The target is a head-tail adaptor protein from Eubacteriales.

Target sequence: MFYETKIEILQSPEDIPIKTIDADVQPYSGSVDFDYGLSLELSKRVFCDADTEISEELYCRIDTVYYKILDIKGWRDHMEIFLYECKRQVV

Starting minibinder: NKKEEEEEIKEFIEKARKLVKFLMELANDYVRMRERGLKSLSPNYDVESQREELKEIAKKLLEVVKQVLPPDSEDAKELVEEIKKIQELL

A model of the two together, with the target as the first chain:
């Protein structure tokens, strides 16, 4: 698996990045569905090497777009990060 | 059957707790940005638009929790309390 995209890890959107990692960024058109019509849309899924400094309370910035980490699934030598796209200015 | 219903409720509680944690993190970030006077960080992160979405999600989650769980269950009490704290931050 080739990690071709640089993504920035941030504590919060107003902070400078704490690190940059190489990752495989995939479009993800799924949602987290709850019964009774409640759902949360996700826009990206990221694969990268396992990294204990990356946790669910952090943000990612990819190509200037901000994402909040919703969930991380850990595997033996890599992890899968599910991203919620933060709201952007509507023009 | 009761076993299937109990598993569905357990799954709902797990998902709801995950969403509550996620919303609380975003709400705390909003409060910090508001206290710093940040109305918009950039065209790619709109603090007020993010706040409005969080308010809507929290409102809907509260309604769903009250519909699905008995009001006297410990899980319902904990979830409702946490969602109300989120709403107070927003």
């Amino acid at each position: 698996m080739f990690y071709e995209t640089k993504i920035e890890i941030l504590q919060s959107p107003e902070d400078i990045p704490i690190k940059t990692i190489d990752a495989d960024v995939q479009p993800y058109s799924g949602s987290v569905d709850f019964d009774y019509g409640l759902s949360l849309e996700l826009s990206k899924r990221v694969f990268c090497d396992a990294d204990t400094e990356i946790s669910e309370e952090l943000y990612c910035r990819i190509d200037t777009v901000y994402y909040k980490i919703l969930d991380i699934k850990g595997w033996r030598d890599h992890m899968e990060i599910f991203l919620y796209e933060c709201k952007r200015q509507v023009v | 059957n009761k076993k299937e219903e109990e598993e569905e409720i357990k799954e709902f509680i797990e998902k709801a707790r995950k969403l509550v944690k996620f919303l609380m993190e975003l709400a705390n970030d909003y409060v910090r940005m508001r206290e710093r006077g940040l109305k918009s960080l950039s065209p790619n992160y709109d603090v007020e638009s993010q706040r409005e979405e969080l308010k809507e999600i929290a409102k809907k989650l509260l309604e769903v929790v009250k519909q699905v769980l008995p009001p006297d269950s410990e899980d319902a009490k904990e979830l409702v309390e946490e969602i109300k704290k989120i709403q107070e931050l927003l």

Every structure and effect described here is a computational prediction, not a measurement.

What happens with lysine in place of the binder's Pro43? This loop proline forms a backbone-to-backbone hydrogen bond with the target's Gln89. The mutation is predicted to be neutral, and the starting design remains the parent, the best design so far. Lysine keeps the same bond, which probably depends little on the side chain.

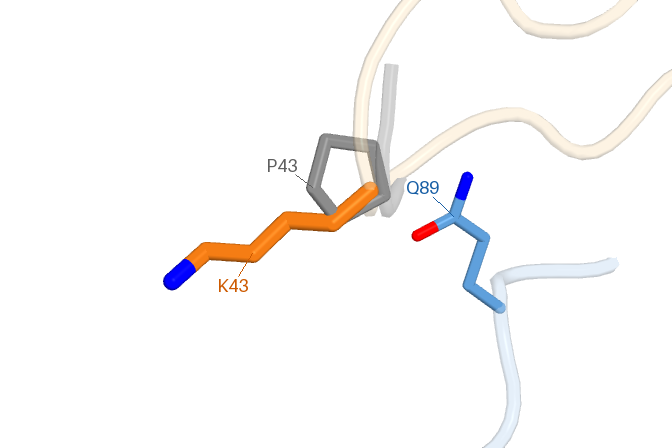
Lysine (orange) in place of Pro43 (gray), with the target's Gln89 (blue). Dashes in these pictures mark polar contacts in a single prediction; a bond that most other predictions lack is treated as absent in the text.

How does the binder fare with threonine in place of Lys21 and lysine in place of Glu53? Lys21 forms a salt bridge with the target's Glu56, while Glu53 pairs with the target's Lys87 and hydrogen-bonds to its Tyr84. This mutant is predicted to bind far more weakly. It cannot be placed reliably on the target. Repulsion between the new lysine and Lys87 is plausible, but either mutation could be responsible.

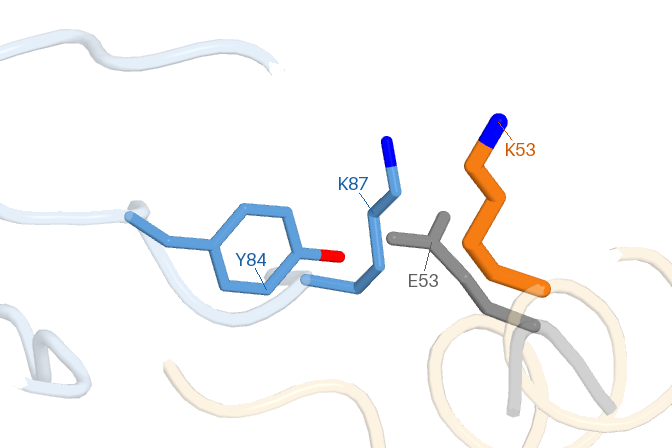
Lysine in place of Glu53, with the target's Tyr84 and Lys87.

What does histidine in place of Val68 do? The valine, in the binder's second helix, rests against the target's Tyr36. The mutation is predicted to improve binding, and this mutant becomes the parent. Histidine keeps that contact, while the binder's Phe12 also reaches Tyr36 and its Lys15 gains a salt bridge with the target's Asp35. A flat ring may suit the tyrosine and help settle this end of the interface.

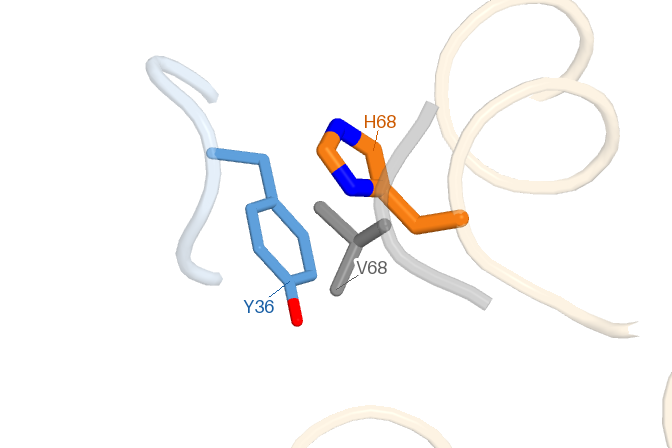
Histidine in place of Val68, with the target's Tyr36.

What about arginine in place of Lys15, together with tryptophan in place of Leu26? In the first helix, Lys15 touches the target's Phe34 and pairs with Asp35, and Leu26 meets the target's Tyr59 and Lys68. Together they are predicted to weaken binding, so the parent stays. Arginine keeps the salt bridge, but tryptophan trades both of leucine's partners for Tyr84, and the binder's Glu25 loses its salt bridge to Lys68. The bulky ring may disturb its neighbors, though its effect is not isolated.

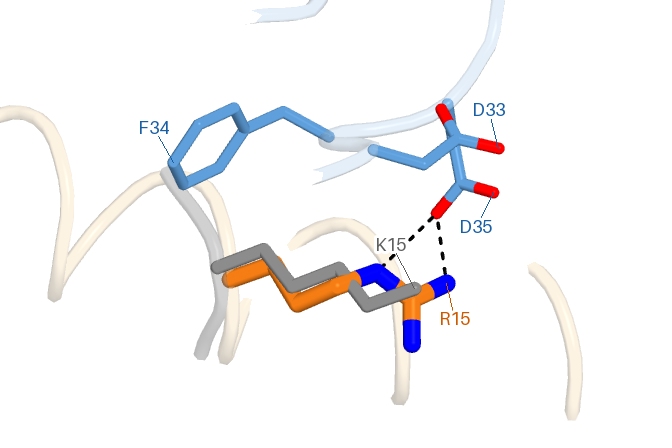
Arginine in place of Lys15, with the target's Asp33, Phe34 and Asp35.

What follows from tyrosine in place of Gln50? The glutamine hydrogen-bonds to the target's Tyr84 and to the backbone of Lys87. The change is predicted to be highly deleterious and is not kept. No dependable arrangement of the complex emerges; presumably a rigid ring cannot reproduce the two bonds made by the slender amide.

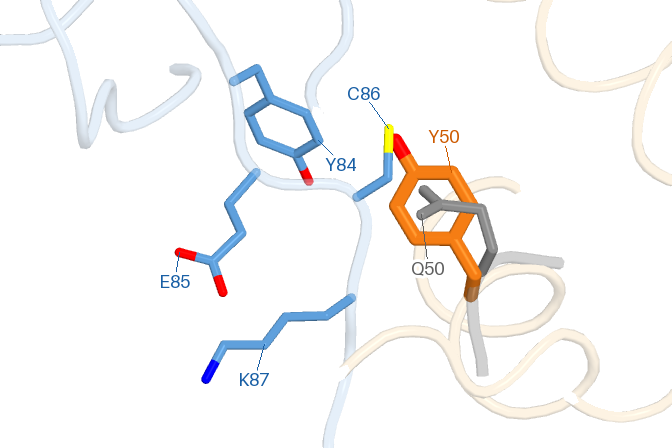
Tyrosine in place of Gln50, with the target's Tyr84, Cys86 and Lys87.

How do tyrosine in place of Arg36 and methionine in place of Glu53 affect the complex? Both original residues make salt bridges, Arg36 with the target's Glu14 and Glu53 with its Lys87. The pair is predicted to destabilize the complex severely and is dropped. The binder's position is too uncertain to read contacts from. Removing two charge pairs and Glu53's hydrogen bond to Tyr84 is a likely cause, with each mutation's share unknown.

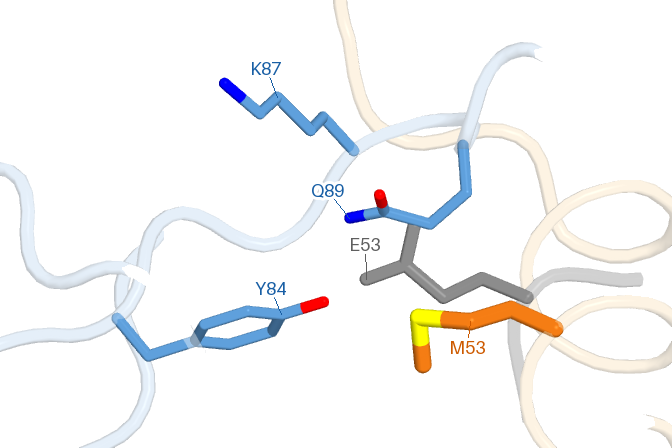
Methionine in place of Glu53, with the target's Tyr84, Lys87 and Gln89.

What is the effect of methionine in place of Leu26? The leucine lies against the target's Tyr59 and Lys68. This mutant is predicted to bind more tightly and takes over as the parent. Methionine gives up Tyr59 but keeps Lys68 and reaches Tyr84. Its flexible, unbranched chain may span the two in a way that neither leucine nor tryptophan does.

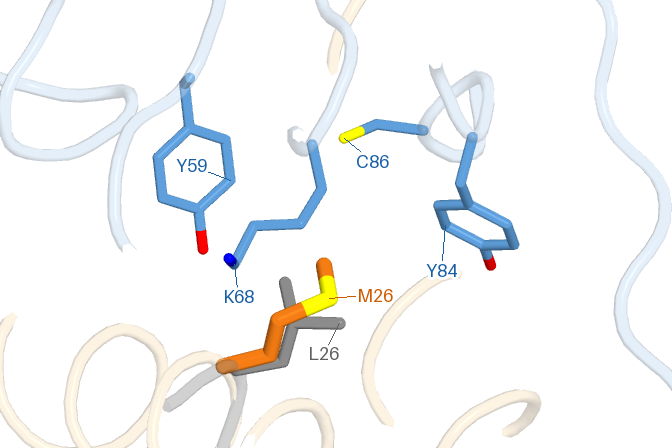
Methionine in place of Leu26, with the target's Tyr59, Lys68, Tyr84 and Cys86.

How does leucine in place of Val64 compare? In the parent, this valine touches the target's Tyr36. The mutation is predicted to impair binding, so valine stays. Leucine keeps Tyr36 and adds the target's Leu38, but the binder's Leu19 loses contact with the target's Leu40. The larger side chain may shift the neighboring hydrophobic packing.

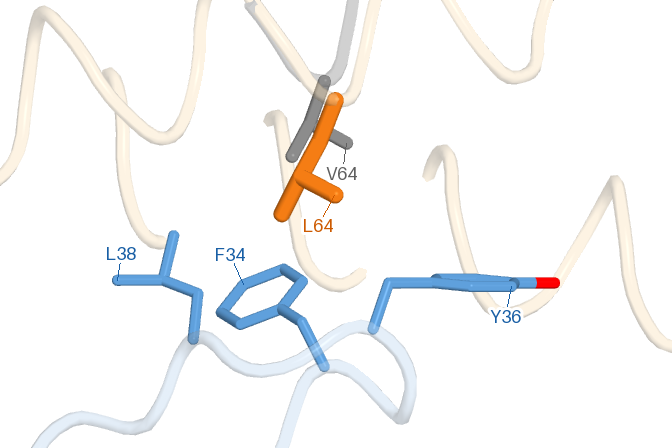
Leucine in place of Val64, with the target's Phe34, Tyr36 and Leu38.

What happens with leucine in place of Lys15? The lysine lies along the target's Phe34 and Asp35 and forms a salt bridge with the latter. Leucine is predicted to weaken binding and is not carried forward. It retains Phe34 but loses Asp35 altogether, suggesting that lysine's charged tip matters as well as its hydrocarbon stem.

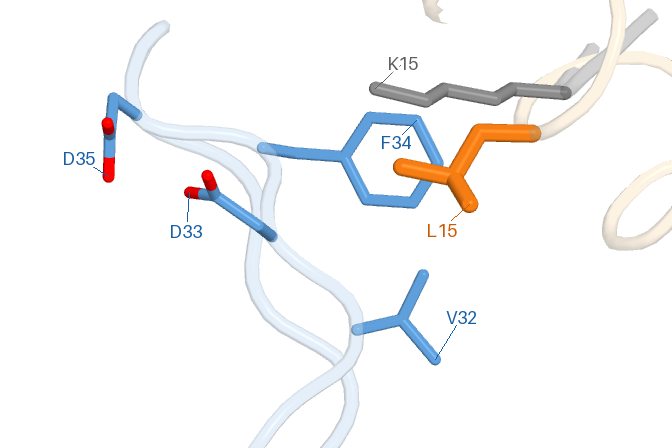
Leucine in place of Lys15, with the target's Phe34 and Asp35.

What comes of histidine in place of Ile57? This second-helix isoleucine contacts the target's Leu40. The mutant is predicted to bind much more weakly, leaving the parent unchanged. Histidine still touches Leu40, but the binder's Phe12 loses Tyr36 and its Lys15 loses Asp35. A polar ring probably fits poorly in this hydrophobic spot, with effects that spread along the interface.

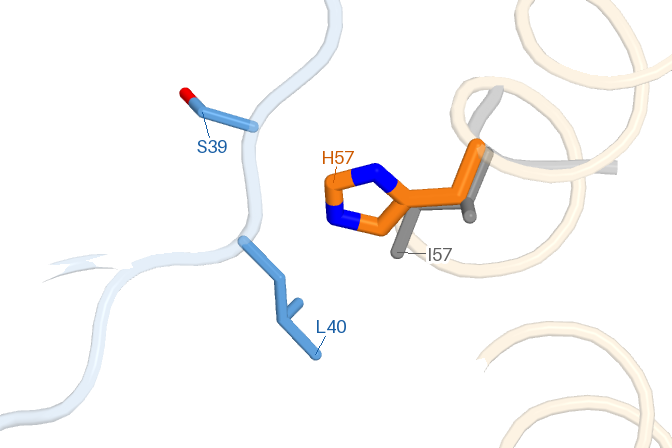
Histidine in place of Ile57, with the target's Ser39 and Leu40.

What does tyrosine in place of Gln50 do now that the parent carries Met26? Here the glutamine touches the target's Cys86 and Lys87 and hydrogen-bonds to Tyr84 and the Lys87 backbone. The mutation is again predicted to impair binding severely, and glutamine stays. Tyrosine keeps only the Cys86 contact, and the binder's Phe22 loses the target's Leu40 and Lys68. The missing hydrogen bonds and extra bulk probably both contribute.

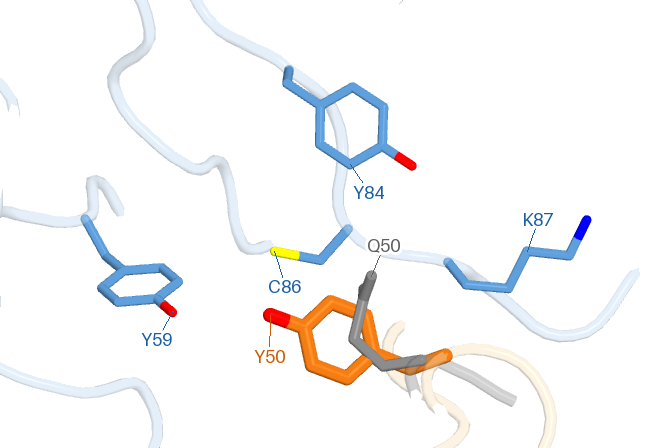
Tyrosine in place of Gln50, with the target's Tyr59, Tyr84, Cys86 and Lys87.

What about phenylalanine in place of Asp29, together with isoleucine in place of Arg32? Asp29 hydrogen-bonds to the target's Tyr59, while Arg32 hydrogen-bonds to its Ser12 and forms salt bridges with Glu14 and Asp15. The pair is predicted to strengthen binding, and both mutations enter the parent. Phe29 nestles among the target's Pro13, Tyr59 and Tyr66, and Ile32 also meets Pro13. Covering these rings may be worth more than the polar bonds given up, though neither mutation can be credited alone.

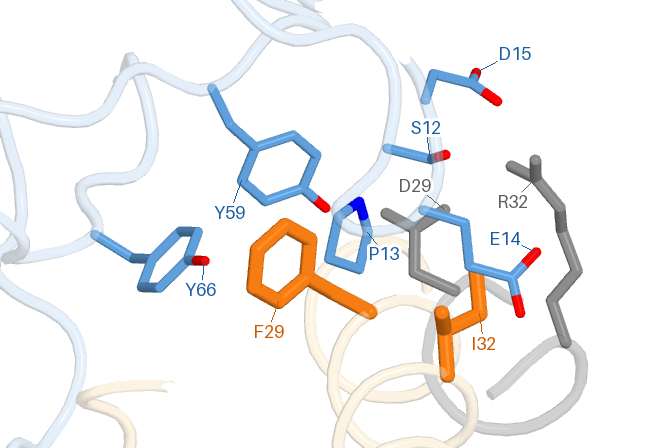
Phenylalanine in place of Asp29 and isoleucine in place of Arg32, with the target's Ser12 to Asp15, Tyr59 and Tyr66.

How does the binder respond to glutamate in place of Gln50 and serine in place of His68? Gln50 bonds to the target's Tyr84 and Lys87 backbone, and His68 leans on its Tyr36. The combination is predicted to be strongly deleterious and is discarded. The binder shifts, with glutamate preserving glutamine's contacts and serine only grazing Tyr36. That points toward the lost ring, although the new charge could also be costly.

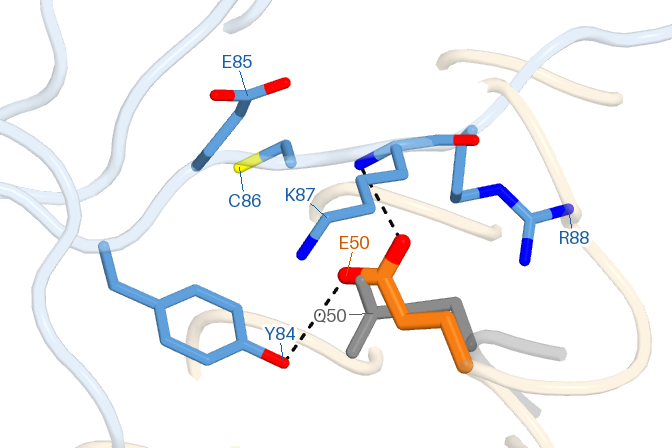
Glutamate in place of Gln50, with the old binder overlaid on the new pose and the target's Tyr84 to Arg88.

What results from arginine in place of both Lys15 and Ser49? Lys15 contacts the target's Phe34 and Asp35, and Ser49 touches its Lys87. This mutant is predicted to bind more weakly, so the parent stands. The binder moves: Arg15 keeps the Asp35 salt bridge but leaves Phe34, and Arg49 finds no lasting partner. Reduced packing or a positive charge near Lys87 could be responsible.

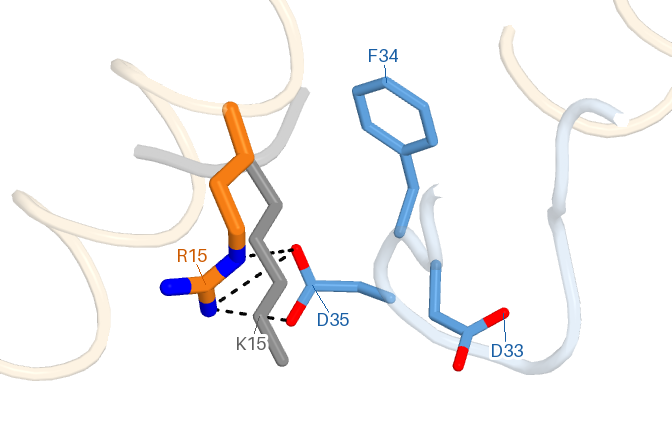
Arginine in place of Lys15, with the target's Asp33, Phe34 and Asp35.

What is the effect of leucine in place of Phe29 and arginine in place of His68? Phe29 touches the target's Pro13, Tyr59 and Tyr66, and His68 its Tyr36. The pair is predicted to destabilize the complex greatly and is not kept. Leucine misses Tyr66. Arginine leaves Tyr36 to pair with Asp35, which the binder's Lys15 loses. One salt bridge thus replaces another while ring contacts disappear at both sites, a likely net cost.

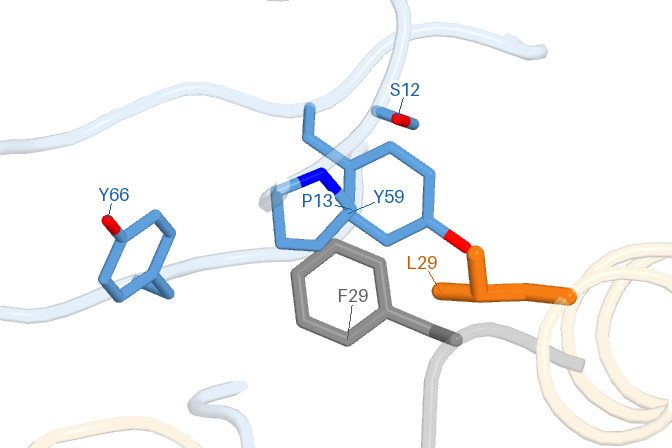
Leucine in place of Phe29, with the target's Pro13, Tyr59 and Tyr66.

How do leucine in place of Phe12 and arginine in place of Glu53 fare? Phe12 sits against the target's Tyr36, and Glu53 bonds to its Tyr84 and Lys87. Binding is predicted to weaken sharply, and the parent is retained. The binder shifts, with leucine still touching Tyr36 but arginine abandoning both partners for the target's Glu41. The charge reversal is the likelier cause, though it is not tested alone.

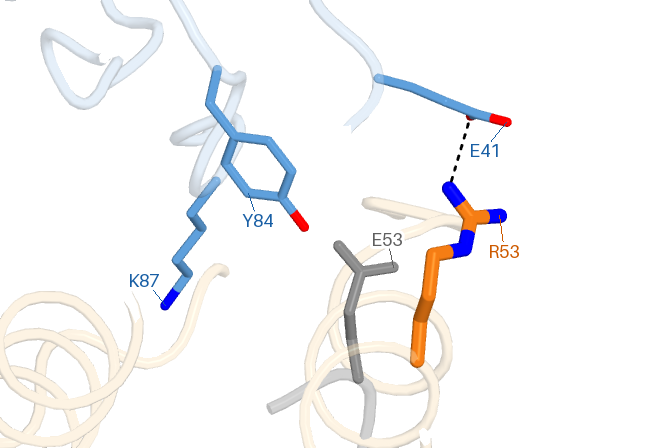
Arginine in place of Glu53, with the target's Glu41, Tyr84 and Lys87.

What happens with isoleucine in place of Phe29 and glutamine in place of Asn44? Phe29 spans the target's Pro13, Tyr59 and Tyr66, while Asn44, in the binder's loop, hydrogen-bonds to the target's Thr64 and Gln89 backbone. This mutant is predicted to bind far more weakly and is set aside. The binder sits differently: isoleucine, like leucine, misses Tyr66, and the longer glutamine loses both hydrogen bonds, merely brushing Gln89. Either loss could account for the result.

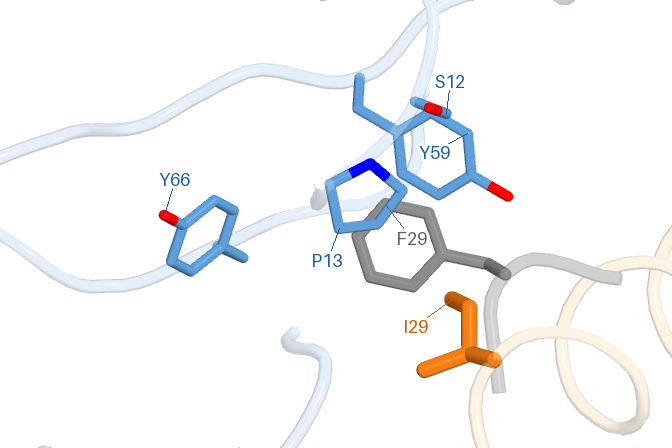
Isoleucine in place of Phe29, with the target's Pro13, Tyr59 and Tyr66.

What does tyrosine in place of Glu53 do? The glutamate hydrogen-bonds to the target's Tyr84 and forms a salt bridge with its Lys87. The mutation is predicted to impair binding greatly, so glutamate stays. Tyrosine touches Tyr84 and Arg88 but makes neither bond. This single change suggests that the carboxylate matters, consistent with the mutants carrying lysine, methionine or arginine here.

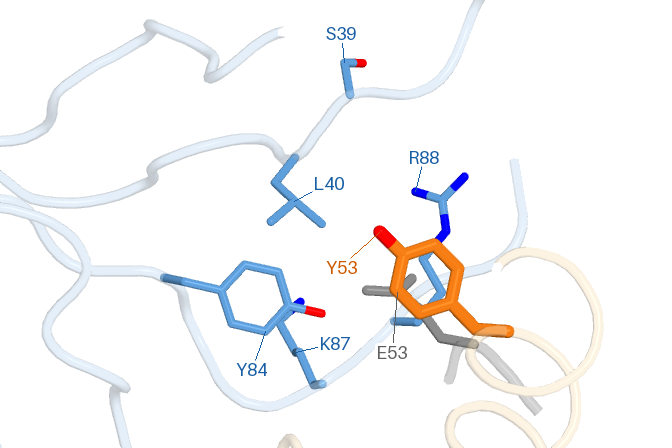
Tyrosine in place of Glu53, with the target's Tyr84, Lys87 and Arg88.

The best design overall carries Met26, Phe29, Ile32 and His68. It is predicted to bind far more tightly than the starting design, with a confidently modelled interface.

Final sequence: NKKEEEEEIKEFIEKARKLVKFLMEMANFYVIMRERGLKSLSPNYDVESQREELKEIAKKLLEVVKQHLPPDSEDAKELVEEIKKIQELL

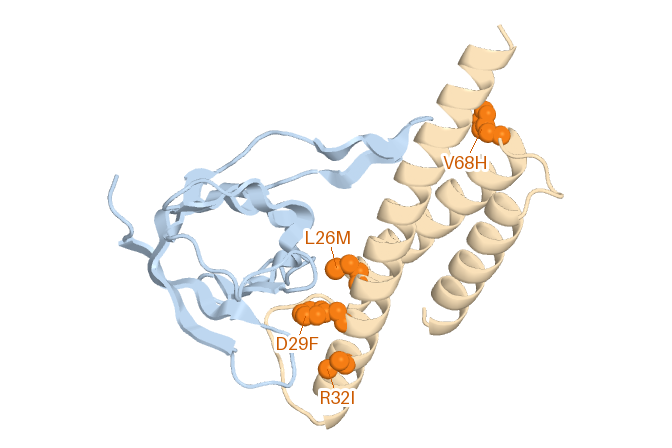
The final complex, with the target in pale blue, the binder in pale orange and the mutated side chains as orange spheres.

For this target, the predictions favor well-fitted hydrophobic contacts alongside a few specific polar bonds. In the binder's first helix, they favor Phe29 with Ile32 over the target's Pro13, Tyr59 and Tyr66, and a flexible methionine at 26 against Lys68 and Tyr84. Leu19 and Phe22 also contact the target's hydrophobic surface, though neither is varied. Around the target's Phe34 to Leu40, they favor histidine at binder position 68, a small valine at 64, a nonpolar isoleucine at 57, and lysine at 15 to serve both Phe34 and Asp35.

At the target's Tyr84 and Lys87, the predictions favor keeping the binder's Gln50 and negatively charged Glu53, with Asn44 nearby bonding to Thr64, while position 43 tolerates proline or lysine. They argue against tyrosine at 50 or 53, histidine at 57, and leucine at 15 or 64. Paired mutations also caution, less conclusively, against a positive charge at 53, tryptophan at 26, and giving up the rings at 29 and 68.